The target is a phosphotransferase from Microbacterium aurum, possibly a single domain of the full protein.

Target sequence: MPEPVRAPRTGGGRSGYVVTRVPTGEAVSEKWSDVRGTYAELLAEIGSATPELGMPTAREWCGGVDFLDVVDNELGAYLEADRLPALRAVGEMLDLGEVRAAIVHGDFGPHNIGWRDGVAVSVFDWDHSALDDPAIDIAPLIGIYGARHVADIAPADLLQRAMRHRATLPLQVAAAAHRVGDAALRDHAVSNFRSRLAAGTLHDPAGSRPLA

The binder studied here was a 71-residue minibinder.

Starting design: MTTEERLQAMRDLLAEFKRRADARKEDPIELAEEFMDRLMALKGDFNEEEQILFDEVYHYIKTLHHYMKDY

Folding the sequences together gives this model.
Amino acid sequence: MPEPVRAPRTGGGRSGYVVTRVPTGEAVSEKWSDVRGTYAELLAEIGSATPELGMPTAREWCGGVDFLDVVDNELGAYLEADRLPALRAVGEMLDLGEVRAAIVHGDFGPHNIGWRDGVAVSVFDWDHSALDDPAIDIAPLIGIYGARHVADIAPADLLQRAMRHRATLPLQVAAAAHRVGDAALRDHAVSNFRSRLAAGTLHDPAGSRPLA
Amino acid sequence: MTTEERLQAMRDLLAEFKRRADARKEDPIELAEEFMDRLMALKGDFNEEEQILFDEVYHYIKTLHHYMKDY
Repeated sequence: MPEPVRAPRTGGGRSGYVVTRVPTGEAVSEKWSDVRGTYAELLAEIGSATPELGMPTAREWCGGVDFLDVVDNELGAYLEADRLPALRAVGEMLDLGEVRAAIVHGDFGPHNIGWRDGVAVSVFDWDHSALDDPAIDIAPLIGIYGARHVADIAPADLLQRAMRHRATLPLQVAAAAHRVGDAALRDHAVSNFRSRLAAGTLHDPAGSRPLA
Repeated sequence: MTTEERLQAMRDLLAEFKRRADARKEDPIELAEEFMDRLMALKGDFNEEEQILFDEVYHYIKTLHHYMKDY
């Protein structure tokens, strides 16, 4: 195995990652067929890691247990008429209920993978790591590649949950941006939610929806 | 270019990216793609200090690009 950062090293807080000094500017293929095997291997490795005592649940960066309240009361003015659809999307995600928890990266994607000679050698930025639903790490891949492709590496149950998480990703970005005073990113993420709602693409860029 | 010139070029690039993104007069996804191309054009046989800064700027732009485009 290359010498990647595989799990967070937490020195008494929610963050604190060891990052290898591997060039991150190397281009990675955007073709699903070129990368799907790497993602499957990384996700399996992440999910099989031994949890550390006291790991948080997901979404601390955007409000944690207060996430619904942040969307309702802090983003509501920016969401305007789409406030209620946003609350429904969050509610659908929260209604997934008890799921067997595993270690999740919390912000999984090509932006956080280090490549060398076409091989993934590290995973960066574990600040969002949690003990929670593995579908959380599938959701960003749906946004990038579409649910149709991601089905190659995610069983149906996992994919269905990930689509519900994906619907809330722009709200998570908006909430996190709002909390740190980044109005430009907040406004862009709110706009993403609203345009995807109007286009029917909240759950999947191709427009598919999770099964009832 | 000297080490100091390369480091300053990367700092200036990031600062310009932030200014133009904050101005909100351009498509932010296209802006991030432009600046990724410009950053990659500075890539060379970097020493340790240059590589650290390159990775930091790369990660910043790439993360925002994905947050704006795919999230």

The site on the target included a nonpolar patch formed by Pro140, Ile144, Leu169 and Val173, polar loop residues such as Asp107, His111 and Asn112, and the stretch from Asp182 to Arg196. The loop from Arg21 to Gly25 lay at another edge. The binder met this surface mainly through its third helix and its C-terminal residue.

Each mutant was made from the running best, initially the starting design, and compared with it. All structures and binding effects were predicted rather than measured, and they may be mistaken.

## Mutant 1: Y58N

Y58N was predicted to bind far more weakly than the starting design. Binder Tyr58, in helix 3, had rested against target Gly25, and with asparagine there the complex could not be modelled reliably. Glycine leaves the backbone exposed for a flat ring to lie on, and a short polar amide probably could not cover that surface.

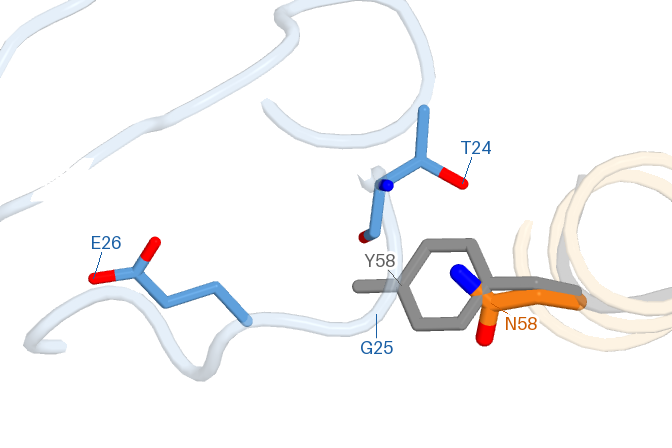
Y58N is overlaid on the earlier pose near target Thr24, Gly25 and Glu26, with the old side chain gray, the new one orange and target residues blue. The close-ups each come from a single predicted structure, whose polar contacts are dashed; only those that persist from model to model count as bonds in the text.

## Mutant 2: D70Q

D70Q gave a poorer predicted binder. Near the end of helix 3, glutamine kept the aspartate's contact with target Ile144 and added a backbone hydrogen bond to target Arg196, while binder Tyr71 gained one to target Asn192. However, binder Arg24 lost its salt bridge to target Asp187, and binder His59 and Tyr67 no longer leaned on target Asp125 and Trp61, respectively. The local gains apparently did not repay a poorer fit elsewhere.

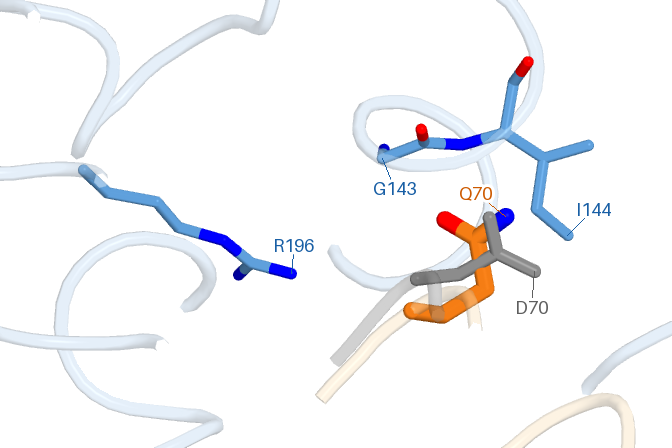
D70Q is shown with target Gly143, Ile144 and Arg196.

## Mutant 3: F54W and Y71E

Together, F54W and Y71E made a much poorer predicted binder, with no dependable placement on the target. Binder Phe54, in helix 3, had touched target Gly25. Binder Tyr71 had hydrogen-bonded to target Asp107 while nestling against Pro140, Leu169 and Val173. Glutamate would bring negative charge to an acidic and nonpolar spot, a plausible cause, although the bulkier tryptophan may also have contributed.

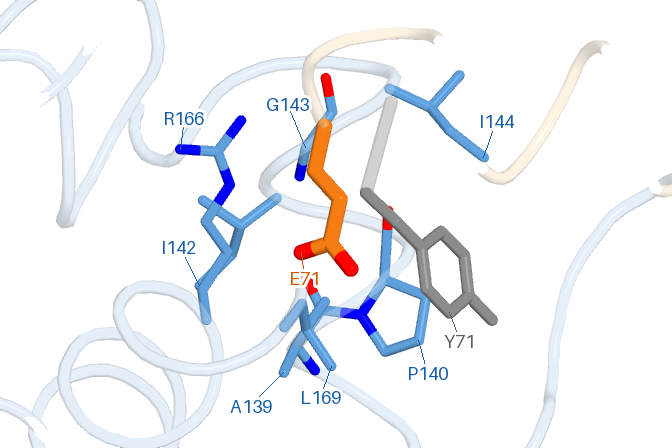
Y71E is overlaid on the earlier pose near target Pro140, Ile144, Arg166 and Leu169.

## Mutant 4: D70M

With D70M, predicted binding was far weaker. Binder Asp70 had lain against target Ile144, but the methionine mutant found no convincing pose. A nonpolar side chain might seem a natural partner for isoleucine, and the contacts did not explain this result.

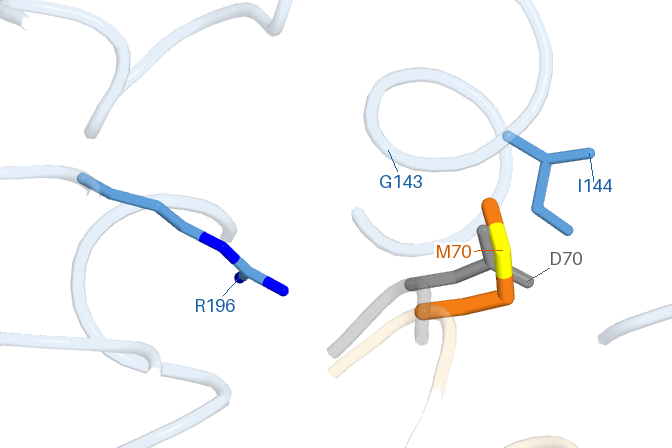
D70M is shown with target Gly143, Ile144 and Arg196.

## Mutant 5: Y71R

Y71R was predicted to bind much more weakly, and its position on the target became uncertain. Arginine could in principle pair with target Asp107, but it lacks the ring that binder Tyr71 had set against target Pro140, Leu169 and Val173. Taken with the glutamate mutant, this suggested that the pocket suited a ring with a polar tip better than a charge of either sign.

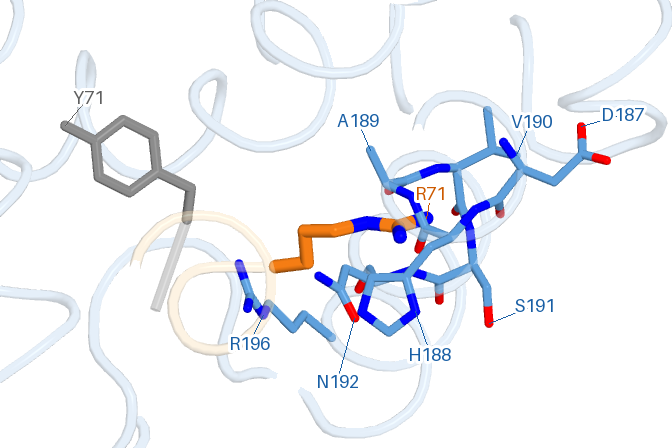
Y71R is overlaid on the earlier pose near target His188, Asn192 and Arg196.

## Mutant 6: R24Q

R24Q produced a better predicted binder and became the running best. In the loop after helix 1, binder Arg24 had touched target Ala184 and formed a salt bridge with Asp187. Glutamine kept the first contact and replaced the salt bridge with a hydrogen bond. Elsewhere, binder His59 gained contact with target Phe124 but lost its hydrogen bond to Asp125. The shorter amide may have fitted this edge more easily, so the charge pair appeared dispensable.

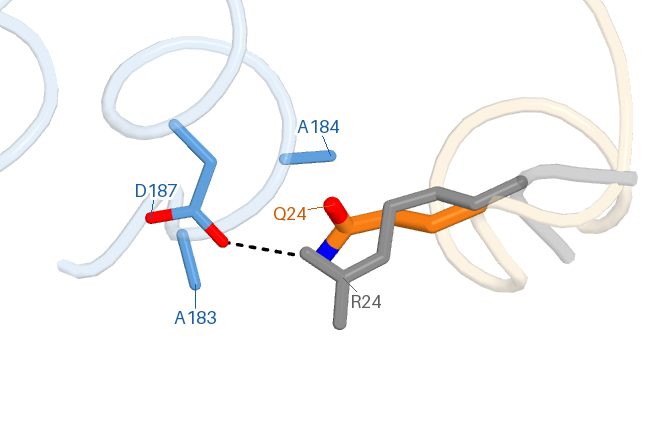
R24Q is shown with target Ala183, Ala184 and Asp187.

## Mutant 7: I29R

I29R was a far poorer predicted binder than the running best. Binder Ile29, in helix 2, had only grazed target His188, yet arginine left the complex without a trustworthy pose. So light a contact hardly explained the loss. The long, charged side chain may have crowded the interface or disturbed the binder's own helix packing.

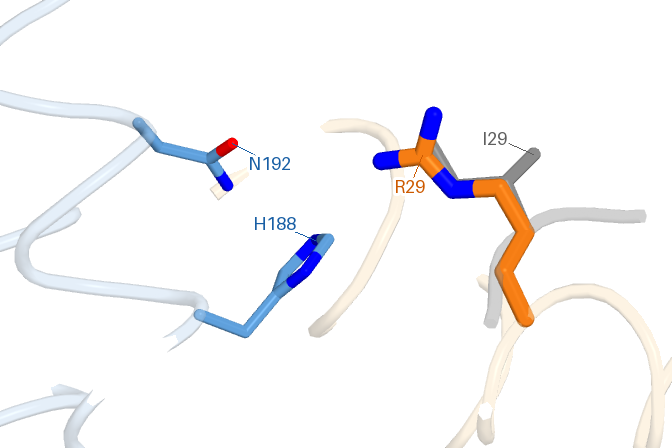
I29R is shown with target His188 and Asn192.

## Mutant 8: A21R and I61M

The mutant combining A21R and I61M was predicted to bind more tightly, and both mutations were carried forward. Binder Ala21, in helix 1, had scarcely reached target Ala184, whereas arginine extended to form a salt bridge with target Asp182. Binder position 61, in helix 3, made no lasting target contact as either isoleucine or methionine. The new charge pair was the more visible explanation, but the mutations were not tested separately.

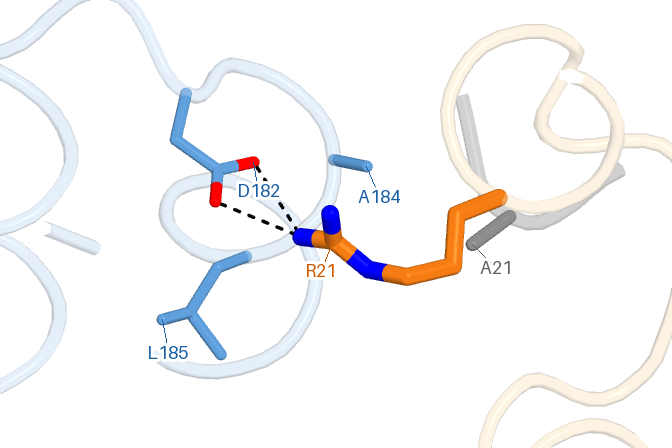
A21R is shown with target Asp182, Ala184 and Leu185.

## Mutant 9: K62N

K62N left predicted binding about the same and was not kept. Binder Lys62, in helix 3, had lain against target His111, which the shorter asparagine only brushed. Neither the lysine's charge nor its full reach seemed to matter much.

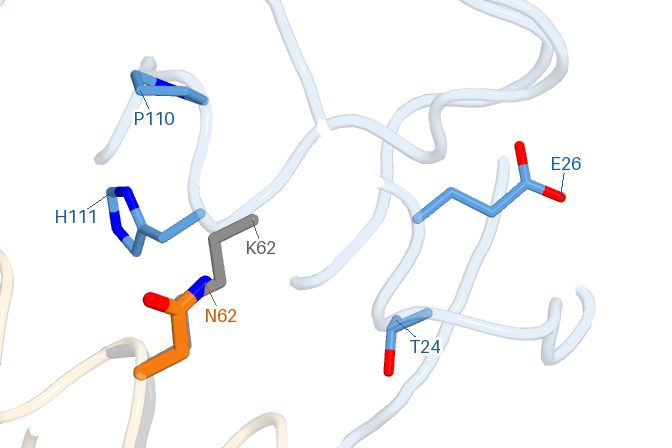
K62N is shown with target Thr24, Glu26, Pro110 and His111.

## Mutant 10: E56Y and Y60N

Predicted binding was much weaker with E56Y and Y60N. Neither binder Glu56 nor Tyr60, both in helix 3, had held a persistent target contact, yet the mutant could not be placed with confidence. The contacts offered no explanation. One possibility was that the pair unsettled the helix carrying most of the interface, since asparagine is a weak helix former.

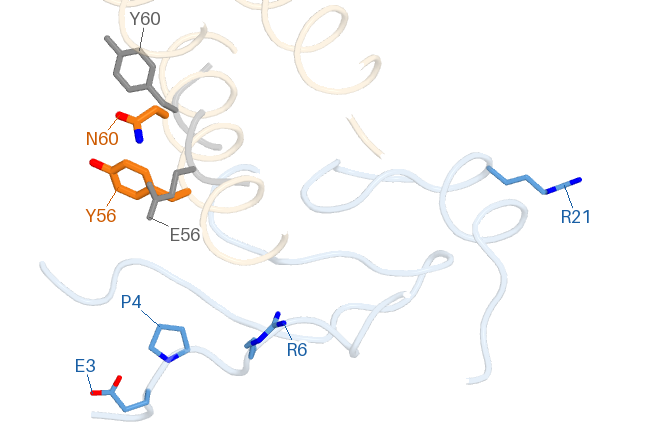
E56Y and Y60N are shown with target Glu3, Pro4, Arg6 and Arg21.

## Mutant 11: I52L

The I52L mutant was predicted to bind about as tightly as the running best, which stayed in place. Binder Ile52, early in helix 3, had made only glancing contact with target Arg21, and leucine made no consistent contact at all. This position appeared to contribute little to the interface.

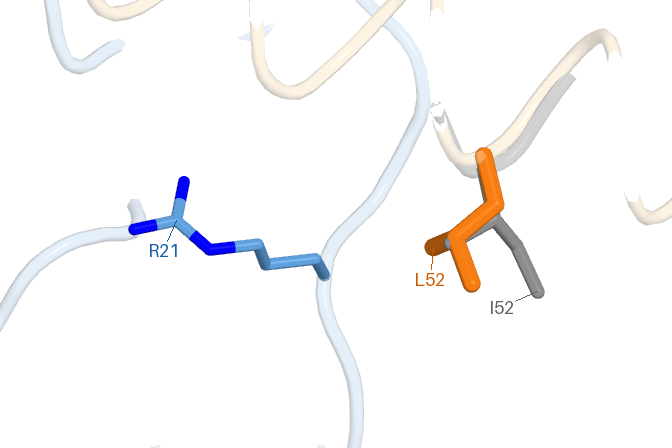
I52L is shown with target Arg21.

## Mutant 12: K62D and H66F

K62D with H66F made no appreciable difference to predicted binding, and neither was retained. Aspartate at binder position 62 still touched target His111. One helical turn along, phenylalanine kept the histidine's contacts with target His111 and Ile144 and also reached Pro110 and Pro140, while binder Tyr71 gained contact with target Trp61. More contact thus brought no net benefit, although opposing effects of the mutations could have cancelled.

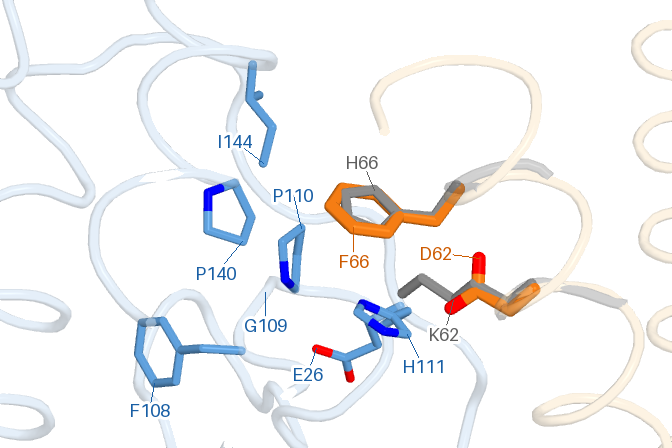
K62D and H66F are shown with target Pro110, His111, Pro140 and Ile144.

## Mutant 13: D55S and Y67D

D55S and Y67D yielded a far poorer predicted binder with no reliable pose. In helix 3, binder Asp55 had merely skimmed target Val22, Pro23 and Thr24. Binder Tyr67, by contrast, had sat among target Trp61, Val173 and Leu185 and hydrogen-bonded to Asp107. Aspartate would remove that ring and bring like charges together, making Y67D the likelier cause, though it was not tested alone.

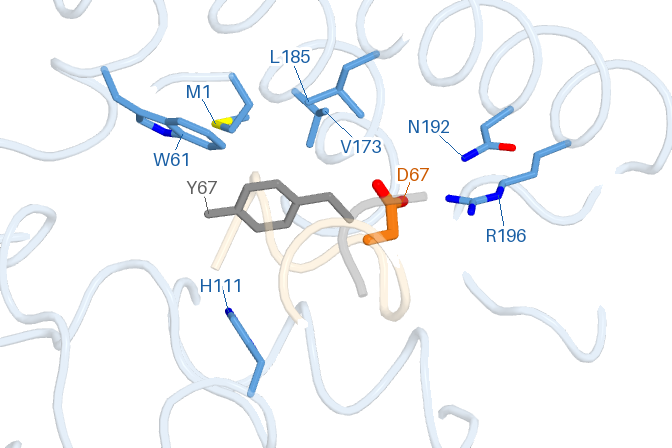
Y67D is overlaid on the earlier pose near target Trp61, His111, Val173 and Leu185.

## Mutant 14: D70Y

D70Y was predicted to bind more tightly and became the running best. Tyrosine lay against target Ile144, as aspartate had, and binder His66 gained a hydrogen bond to target His111. Since glutamine and methionine had both fared worse than aspartate, removing charge or adding nonpolar surface could not alone account for the gain. The flat, rigid ring may have seated the end of the helix particularly well.

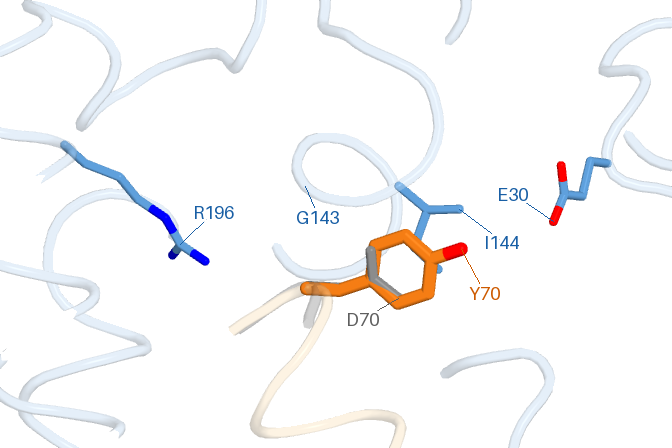
D70Y is shown with target Glu30, Gly143, Ile144 and Arg196.

## Mutant 15: I52E and Y70Q

Combining I52E with Y70Q resulted in a poorer predicted binder. Glutamate at binder position 52 lost the faint contact with target Arg21 and formed no steady salt bridge, despite their opposite charges. Glutamine at position 70 still touched target Ile144, but without a ring. Its earlier poor showing made Y70Q the stronger suspect, although I52E could have shared the cost.

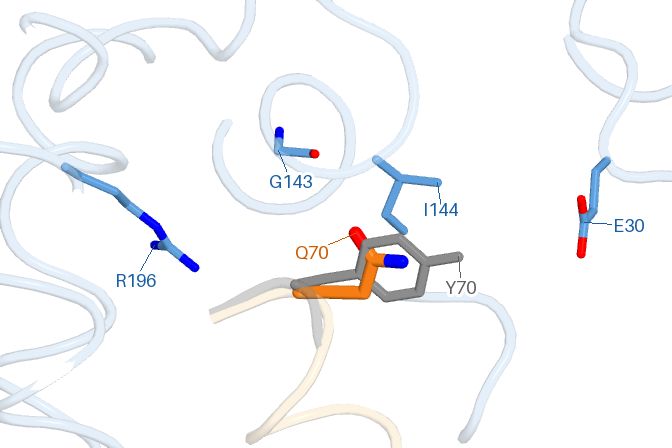
Y70Q is shown with target Glu30, Gly143, Ile144 and Arg196.

## Mutant 16: D55M and H66T

The D55M and H66T mutant was predicted to bind more weakly. Methionine at binder position 55 made firmer contact with target Thr24 than aspartate had. Threonine at position 66 still touched target His111, but lost the hydrogen bond to it and the contacts with Pro110 and Ile144. Binder Tyr70 gained contact with target Gly143, while binder Tyr58 slipped off target Gly25. A residue too small at 66 or a displaced Tyr58 could each explain the decline.

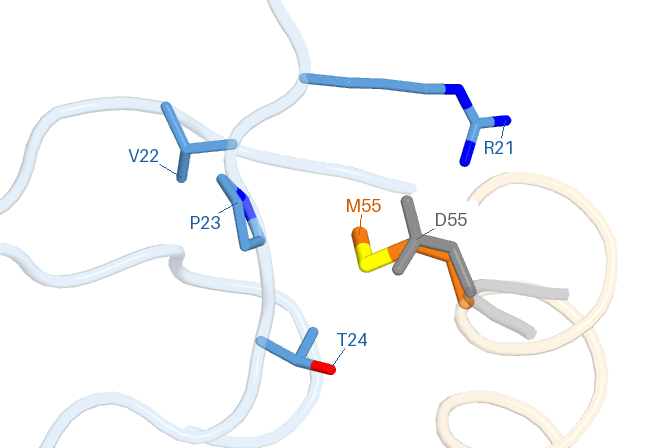
D55M is shown with target Arg21, Val22, Pro23 and Thr24.

## Mutant 17: P28E

With P28E, predicted binding was essentially unchanged, and the mutation was not adopted. Binder Pro28, in helix 2, had rested on target His188, whereas glutamate touched target Ala184 instead. Binder Asp22 also no longer sat close to the like-charged target Asp182. Any relief from that repulsion may have been offset by the lost proline contact.

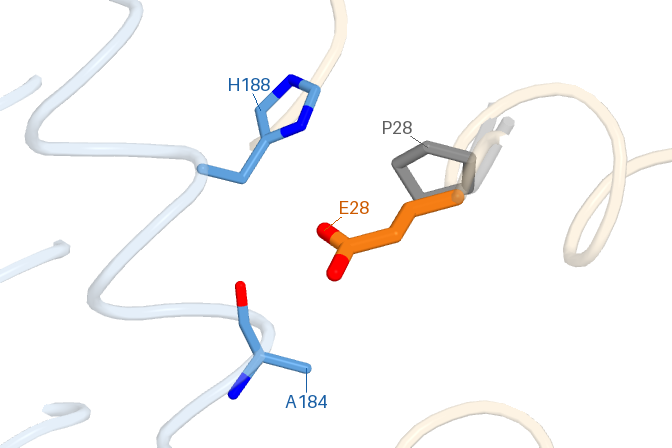
P28E is shown with target Ala184 and His188.

## Mutant 18: R21N and Q24L

R21N together with Q24L gave a poorer predicted binder. Asparagine at binder position 21 lost the salt bridge to target Asp182 and only just reached Ala184. Leucine at position 24 kept contact with target Ala184 but could not hydrogen-bond to Asp187. Binder Tyr67 also lost touch with target Leu185. The result suggested that this acidic edge rewarded polar partners with enough reach, without showing which mutation mattered more.

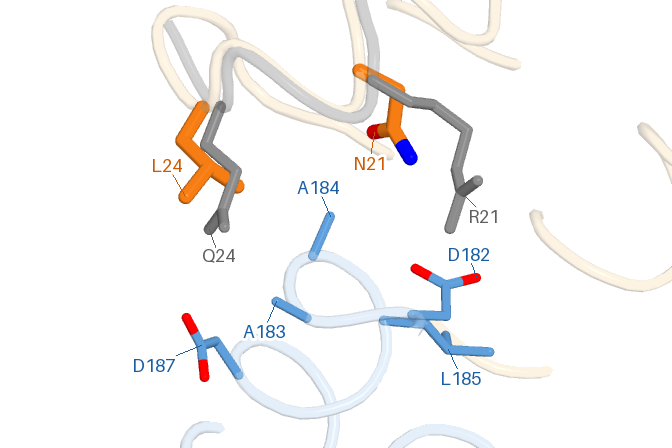
R21N and Q24L are shown with target Asp182, Ala184, Leu185 and Asp187.

## The overall best design

The best design was mutant 14, carrying A21R, R24Q, I61M and D70Y. It was predicted to bind far more tightly than the starting design, and its interface was modelled with confidence.

Final sequence: MTTEERLQAMRDLLAEFKRRRDAQKEDPIELAEEFMDRLMALKGDFNEEEQILFDEVYHYMKTLHHYMKYY

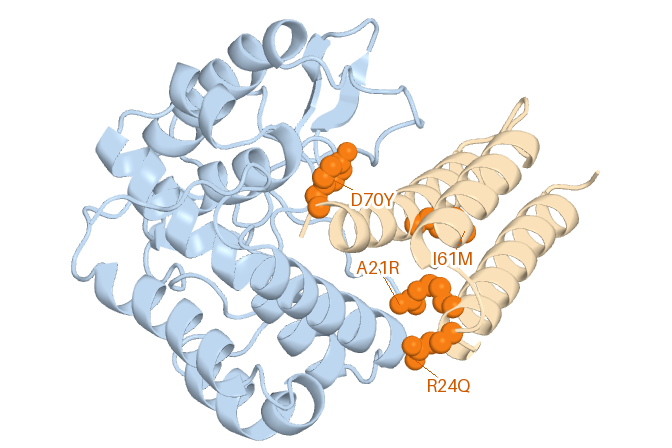
The final complex is shown with the target pale blue, the binder pale orange and the side chains that differ from the start as orange spheres.

## What this target wanted from a binder

The predictions favored an interface carried by aromatic residues along helix 3 and at the C-terminus. Binder Tyr67 and Tyr71 each set a ring against nonpolar target residues and hydrogen-bonded to target Asp107, while binder Tyr58 covered target Gly25. At binder position 70, beside target Ile144, tyrosine was preferred over aspartate, glutamine and methionine. Position 66 appeared to suit a ring, either histidine or phenylalanine, able to span target His111 and Ile144.

At the acidic edge, the predictions favored glutamine at binder position 24 for target Asp187, and probably arginine at position 21 for target Asp182. Binder positions 28, 52 and 62 tolerated some variation without gain.

The changes to avoid were charged replacements for binder Tyr67 or Tyr71, asparagine at 58, arginine at 29, and the pairing of E56Y with Y60N. Light or absent target contact did not make a position safe to mutate, and extra contacts did not by themselves make a better predicted binder.